Interviewer: What is the target, and where does the antibody sit?

Designer: It is a DUF4351 domain-containing protein from Oscillatoriaceae, possibly a single domain of it. The site spans a largely helical surface and the C-terminal tail.

Interviewer: The target sequence is: MPFLSPMEELIQEEAREQGRQEGMVESLLQILQIRFGELPPEVLEAVHGIEEMDILNLLFREAIAIASLAEFQVFLTSVKTSVE

The starting antibody Fv is: VH: QVQLVQSGAEVKKPGSSVKVSCKASGGSINDFLISWVRQAPGQGLEWMGWIVSLWGLENYAQKFQGRVIITADESSNTAYMELNSLKSEDTAVYYCAKTVLRYRRDDGSAHYELDVIWGQGTMVTVSS VL: DIVLTQTPLSLPVSLGDQASISCRSSQSLVDTSIFGSLHWYLQKPGQSPKLLIYKVSNRVSGVPDRFSGSGSGTDFTLKISRVEAEDLGVYFCSQIDRSQRFTFGAGTKLELK

In silico complex, binder last:
């Protein structure tokens, strides 16, 4: 029998991707919290719900450029609809 | 795909109010940024404000602050724009619009394409 | 608060002509973000506006390559290399800021002579 099955390789890659996603989420939340203080629970939930790394990277760049949490929230709404 | 369908034309007297509806399909209005933009006959476009129901956020152009109220109703999937104390210069076509930011990866860089989805427009005529 | 000034306000053409529309901004705009950049819309007779060009020079999918946008700083231009009947209408330059507030130019009516 093969040492690693295609299913086992898929599971390993999914775990690595989840770790990268979780790390980016934590970094994004840290920037928002440093800049704007304690975040509303609904913002925390929305950010935790983002799985695509390319979207998280773009949100990270926007989190640096925005002037307020409201600007981030509005941007987040617009981006989520464009992905669908 | 997302579509926005507006209510029909209205004729109003000065001093009255109008409430224009914008019904969304292809997604929940709660998750949309909905702007209102008007266009007087033969004139340009004028942004009035927006609503994001998900966050309980609203923004109004200074010119319309105090006269315009933008709302949304998730159960009917409809946004509304109410303009009070109407004057003859409020005669215009009123549009609802949804801003869309589409993710795009190009040459190793990630960025957004802008798009805007417009309703068909609602003519509001204010005459004595 | 940004002011966008379009010239000309009316542009009579014959089909097949090259057309050029100018937009000047009261503040310097960028081409590295949608926010604070210059965009172009076309409103055909009896229709809603449609986005034509975003971020100075990027055509929306389905927009013919006879349309091109250029410029930097405060001066921007939309060109149509060979005007067709379907190109007639009003062209608006526009800007959107990070609070997603829109600003529009007054429009340029592209019409037949």

How should we read what follows?

Designer: Structures and binding effects alike are computed, so they are plausible guesses rather than measurements. Numbering is sequential along each chain. Antibody residues are marked heavy or light, and the rest are the target's. Each round modifies the template, the best design so far.

Interviewer: Round one changes heavy leucine 101 to isoleucine and light serine 99 to glutamate. The leucine rests against Phe75, Ser78 and Val79; the serine hydrogen-bonds to Glu71. How does the variant rank?

Designer: Below the template in predicted binding. Isoleucine keeps those contacts, but the glutamate sits beside Glu71, where like charges may repel. Heavy Tyr103 also loses its hydrogen bond to Asp54.

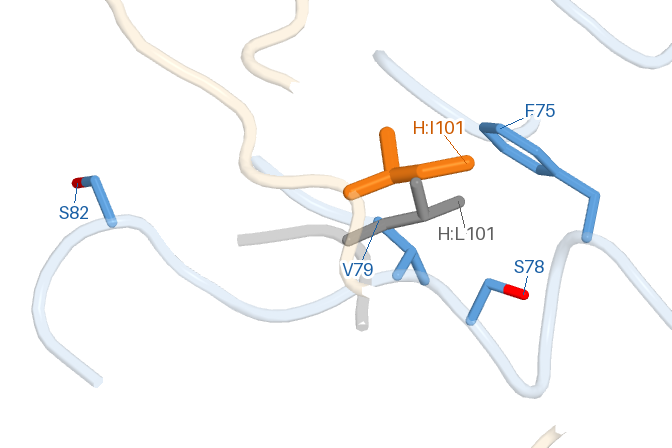
Heavy leucine 101 to isoleucine near Phe75, Ser78 and Val79, with the old side chain gray, the new orange and target residues blue. Each close-up shows one of several predicted models, with close polar atoms joined by dashes; some don't hold up in repeat predictions, and the text doesn't count them.

Interviewer: Round two takes heavy phenylalanine 32 to valine and light arginine 98 to isoleucine. The phenylalanine grazes Thr77; the arginine salt-bridges Glu62 and contacts Ala65. Up, down or flat?

Designer: Predicted binding goes far down. No reliable pose emerges, so blaming the loss of the salt bridge is conjecture.

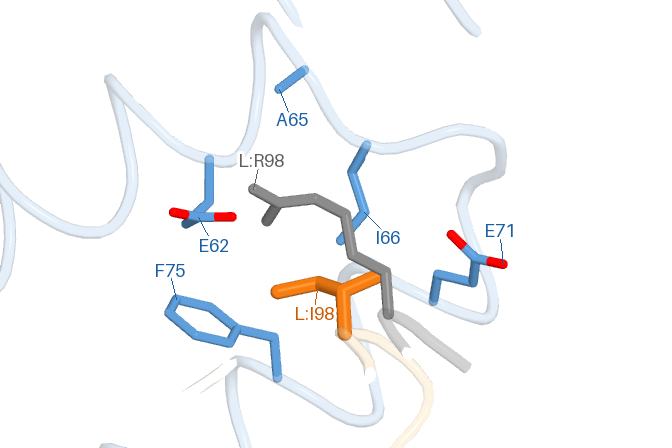
Light arginine 98 to isoleucine, with Glu62, Ala65 and Ile66.

Interviewer: Round three changes heavy phenylalanine 32 to tryptophan and heavy tyrosine 103 to serine. The tyrosine hydrogen-bonds to Asp54 and lies against Ile55 and Leu58. Improvement or liability?

Designer: A predicted liability. Tryptophan only brushes Thr77 and Thr81, serine hardly reaches Ser82, and heavy Arg105 loses its salt bridge to Asp54. Serine is probably too small to cover the tyrosine's patch.

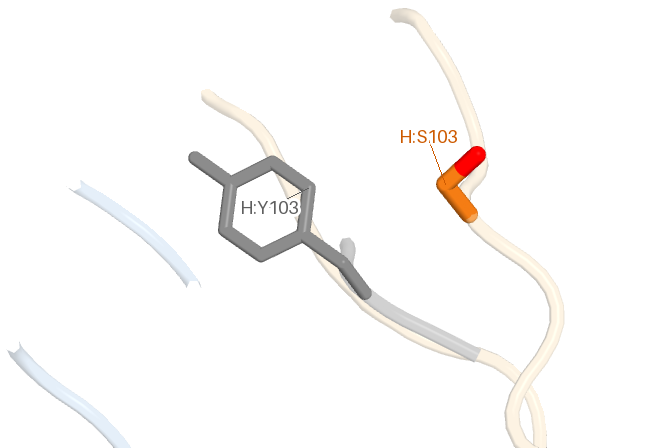
Heavy tyrosine 103 to serine, with the old binder laid onto the new pose.

Interviewer: Round four takes heavy leucine 101 to asparagine, heavy tyrosine 112 to tryptophan and light arginine 98 to leucine. Both original heavy residues contact Phe75 and Val79, while the arginine pairs with Glu62. Keep or drop?

Designer: Drop it; modelled binding suffers badly. Without a trustworthy pose, I cannot separate a disturbed hydrophobic patch from a missing charge.

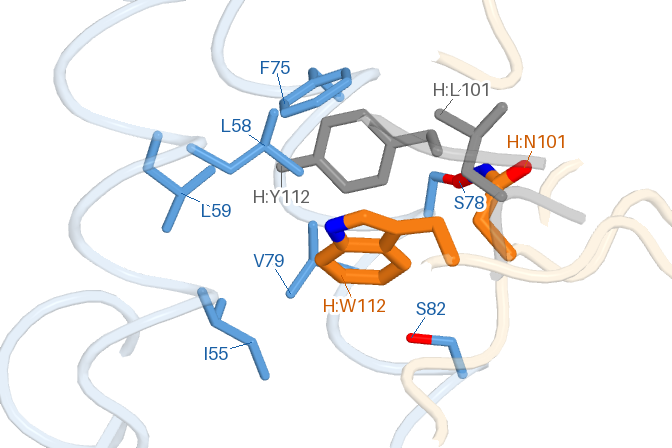
Heavy tyrosine 112 to tryptophan and heavy leucine 101 to asparagine, with Leu58, Phe75 and Val79.

Interviewer: Round five changes heavy tyrosine 103 to arginine and light serine 99 to alanine. The originals hydrogen-bond to Asp54 and Glu71, respectively. Positive, negative or null for affinity?

Designer: Positive, by prediction, and this becomes the template. Arginine, in the third heavy loop, salt-bridges Glu52 and Glu84, retains Ile55, and hydrogen-bonds to Ser82 and the Val83 backbone. Alanine rests against Glu71. A long, positive side chain seems suited to this acidic region, though either replacement could contribute.

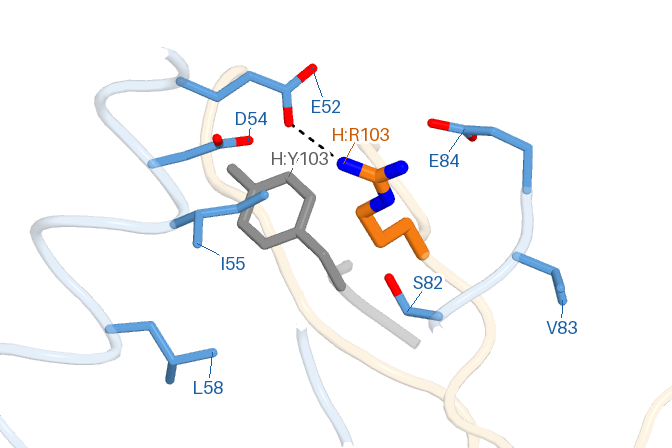
Heavy tyrosine 103 to arginine, with Glu52, Asp54, Ile55 and Glu84.

Interviewer: Round six takes heavy aspartate 107 to glycine and heavy tyrosine 112 to phenylalanine. The aspartate has no stable contact; the tyrosine now touches Leu58 and Ser82. Where does it rank?

Designer: Above the template in computed binding, so both carry forward. Phenylalanine settles against Ile55 and Leu58, which may prefer a ring without a hydroxyl. Glycine makes no lasting contact, but removing negative charge could help against an acidic surface.

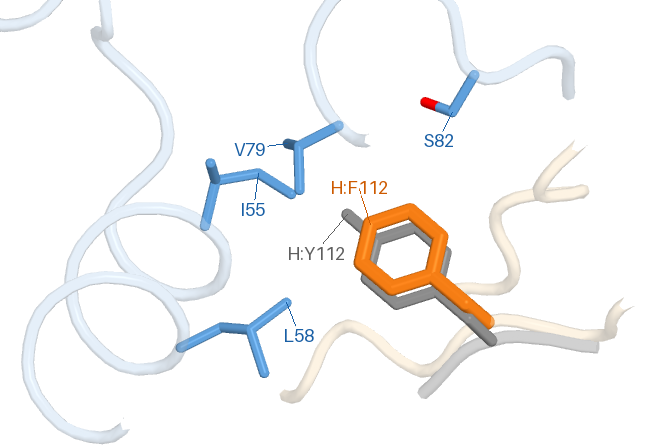
Heavy tyrosine 112 to phenylalanine, with Ile55, Leu58 and Ser82.

Interviewer: Round seven changes light serine 33 to aspartate and light valine 56 to isoleucine. The serine skims Glu62; the valine has no steady partner. Which way does binding move?

Designer: Down, in the prediction. Aspartate gains a salt bridge to Arg61 and isoleucine remains unengaged, so the contacts don't explain the decline.

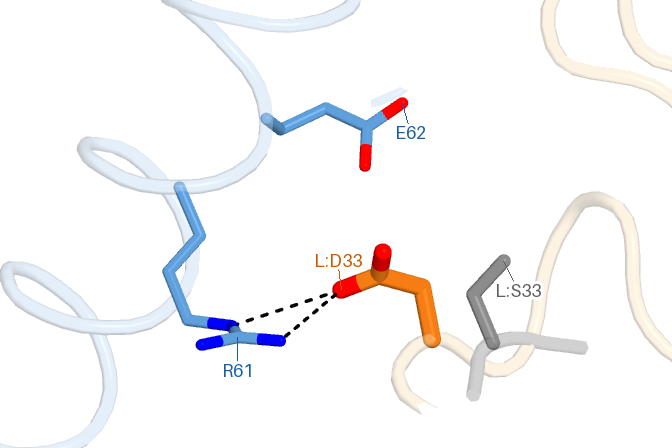
Light serine 33 to aspartate, with Arg61 and Glu62.

Interviewer: Round eight takes heavy leucine 33 to asparagine, heavy threonine 99 to valine and heavy alanine 110 to lysine. The leucine sits against Val74, the threonine grazes Ser78, and the alanine grazes Asp54. Help or harm?

Designer: It improves predicted binding and becomes the template. Asparagine hydrogen-bonds to Thr77 and Ser78, valine brushes both, and lysine meets Val83. Heavy Arg102 also gains a salt bridge to Glu84. An amide plausibly suits those two hydroxyls, but no replacement is isolated.

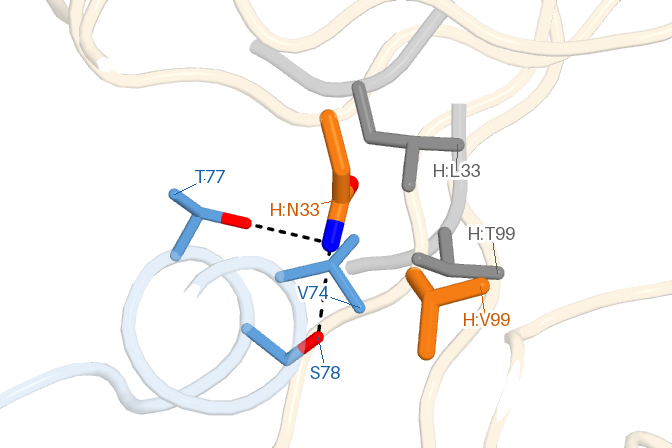
Heavy leucine 33 to asparagine and heavy threonine 99 to valine, with Val74, Thr77 and Ser78.

Interviewer: Round nine changes heavy phenylalanine 32 to leucine and light serine 33 to aspartate. The originals lightly touch Thr77 and Glu62, respectively. Would you keep it?

Designer: No; expected binding suffers. Leucine has no steady contact, and aspartate just reaches Arg61. Neighboring heavy Asn33 loses its hydrogen bonds, suggesting the phenylalanine helps position the first heavy loop.

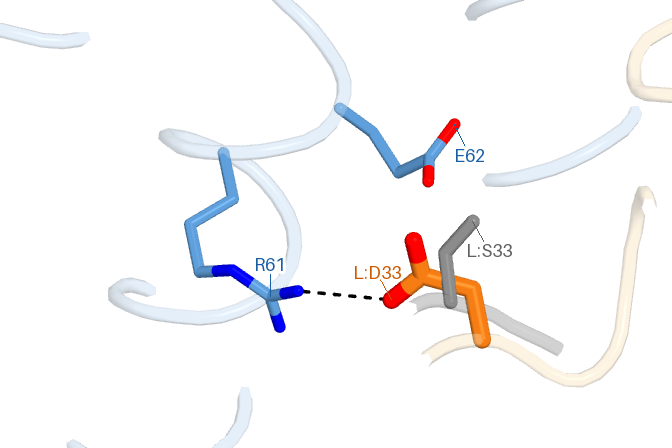
Light serine 33 to aspartate, shown with Arg61 and Glu62.

Interviewer: Round ten takes heavy tryptophan 55 to valine and heavy arginine 103 to asparagine. The tryptophan covers Glu42, Val43, Ala46 and Gln73; the arginine now salt-bridges Asp54 and contacts Glu52, Ile55 and the tail. Your rating for affinity?

Designer: Strongly negative, as modelled. Valine retains only Glu42, while asparagine hydrogen-bonds to Glu52 and Asp54 but misses the tail. Both probably cover too little surface.

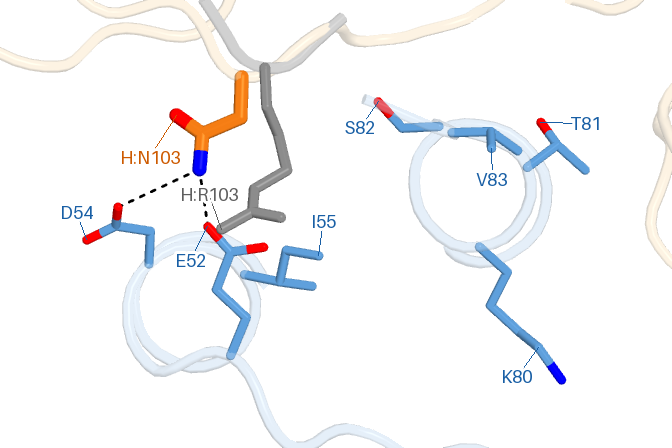
Heavy arginine 103 to asparagine, with Glu52, Asp54, Thr81 and Val83.

Interviewer: Round eleven changes heavy phenylalanine 32 to leucine and light isoleucine 34 to leucine. The phenylalanine skims Thr77; the isoleucine has no regular contact. Above, below or level?

Designer: Below the template, by prediction. Heavy Leu32 brushes Thr77 and Thr81, and light Leu34 stays unengaged. Heavy Asn33 and heavy Lys98 lose hydrogen bonds to Thr77, again suggesting an indirect effect.

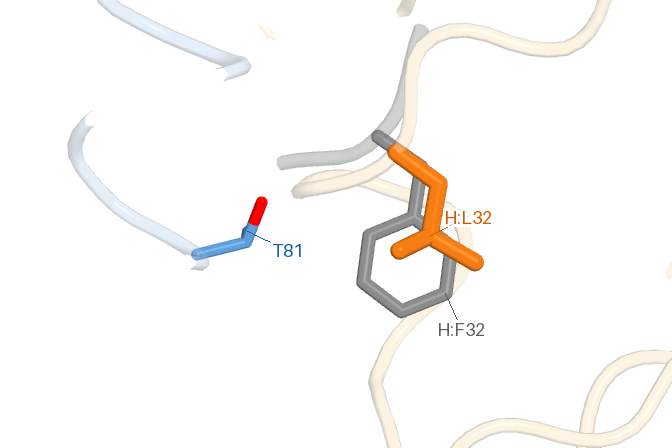
Heavy phenylalanine 32 to leucine, with Thr81.

Interviewer: Round twelve takes heavy tryptophan 55 to asparagine and heavy arginine 102 to lysine. Besides packing, the tryptophan hydrogen-bonds to the Gln73 backbone; the arginine pairs with Glu84 near Lys80. Up, down or flat?

Designer: Computed binding goes sharply down. Asparagine scarcely reaches Glu42 and Gln73, and lysine only grazes Glu84. Losing the broad ring and the salt bridge may both matter.

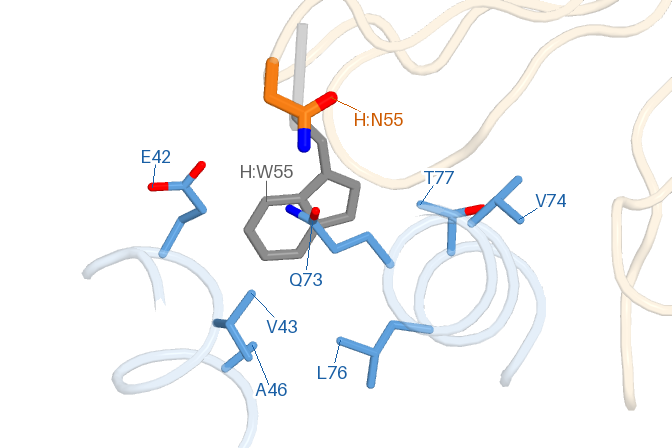
Heavy tryptophan 55 to asparagine, with Glu42, Val43, Ala46 and Gln73.

Interviewer: Round thirteen changes heavy glycine 108 to asparagine and light serine 33 to aspartate. The glycine has no stable partner; the serine brushes Glu62. Benefit or liability?

Designer: Neither; predicted binding is about the same, and the template stays. Asparagine finds no steady contact and aspartate only skims Arg61. This hints that the aspartate's companions mattered in rounds seven and nine.

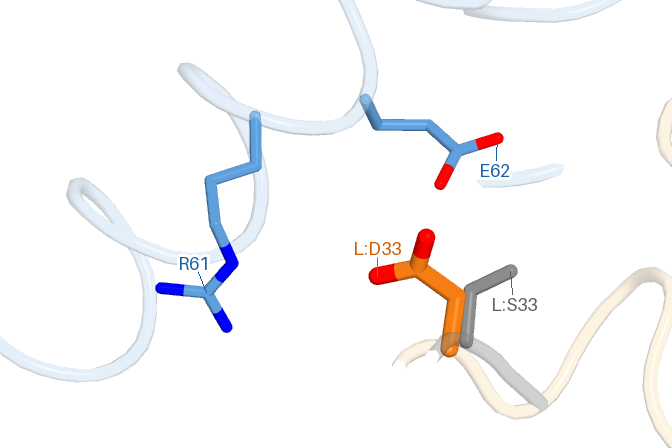
Light serine 33 to aspartate, alongside Arg61 and Glu62.

Interviewer: Round fourteen takes heavy arginine 103 to lysine and heavy phenylalanine 112 to tyrosine. The arginine links Asp54 with the tail; the phenylalanine lies against Asp54, Ile55 and Leu58. Keep or drop?

Designer: Drop it; modelled binding weakens. Lysine only salt-bridges Glu52, and tyrosine retains just Leu58. Charge alone may not replace arginine's broad hydrogen-bonding group, and the restored hydroxyl may fit poorly.

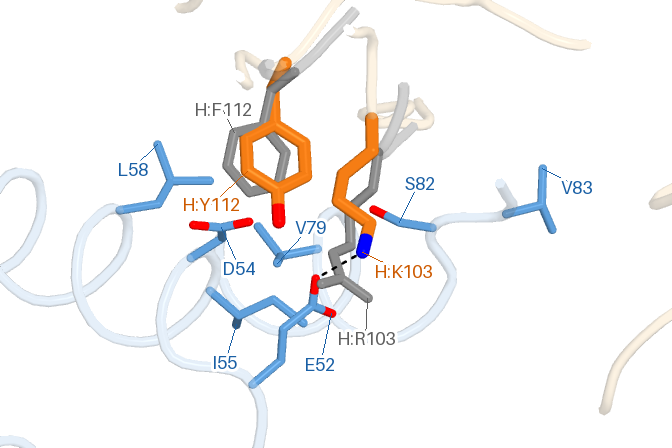
Heavy arginine 103 to lysine and heavy phenylalanine 112 to tyrosine, with Glu52, Asp54, Ile55 and Leu58.

Interviewer: Round fifteen changes heavy leucine 57 to tyrosine and heavy phenylalanine 112 to glycine. The leucine touches Ala70 and Gln73; the phenylalanine covers Asp54, Ile55 and Leu58. Positive, negative or null?

Designer: Strongly negative for predicted affinity, with no dependable pose. Glycine might leave a cavity and tyrosine might crowd its neighbors, but both are guesses.

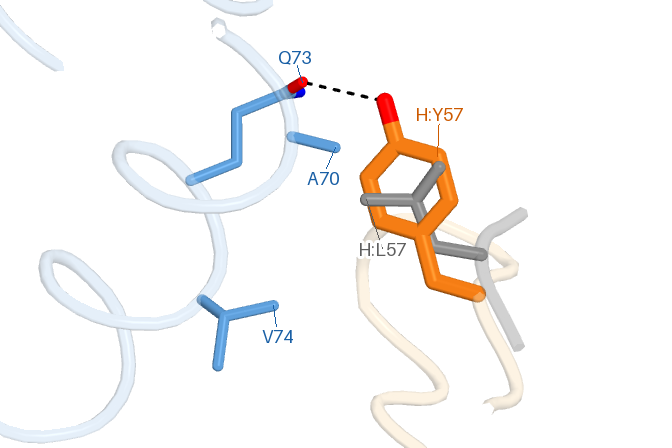
Heavy leucine 57 to tyrosine, with Ala70, Gln73 and Val74.

Interviewer: Which design is best overall?

Designer: The one combining rounds five, six and eight. Its predicted binding is far better than the starting design's, and its interface is confidently modelled. Its sequence is: VH: QVQLVQSGAEVKKPGSSVKVSCKASGGSINDFNISWVRQAPGQGLEWMGWIVSLWGLENYAQKFQGRVIITADESSNTAYMELNSLKSEDTAVYYCAKVVLRRRRDGGSKHFELDVIWGQGTMVTVSS VL: DIVLTQTPLSLPVSLGDQASISCRSSQSLVDTSIFGSLHWYLQKPGQSPKLLIYKVSNRVSGVPDRFSGSGSGTDFTLKISRVEAEDLGVYFCSQIDRAQRFTFGAGTKLELK

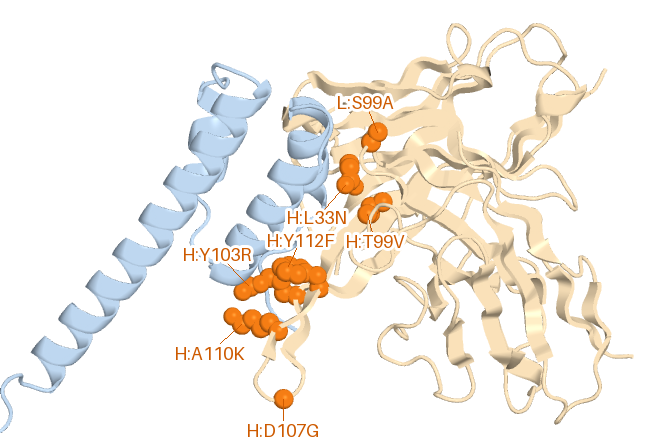
The final complex, with the target pale blue, the binder pale orange and side chains that differ from the start as orange spheres.

Interviewer: What does this target want from a binder?

Designer: The predictions favor a positive third heavy loop facing Glu52, Asp54 and Glu84, with heavy Arg103 reaching the tail. They favor hydrophobic cover: heavy Phe112 on Ile55 and Leu58, heavy Leu101 on Phe75 and Val79, and heavy Trp55 across Val43 and Ala46. Polar partners complete the interface, with heavy Asn33 at Thr77 and Ser78, and light Arg98 at Glu62.

Because replacements always come in groups, each preference is an inference. Still, the predictions argue against shrinking heavy Trp55, heavy Arg103 or heavy Phe112, removing light Arg98's charge, placing an acid beside Glu71, or replacing heavy Phe32, however little it touches.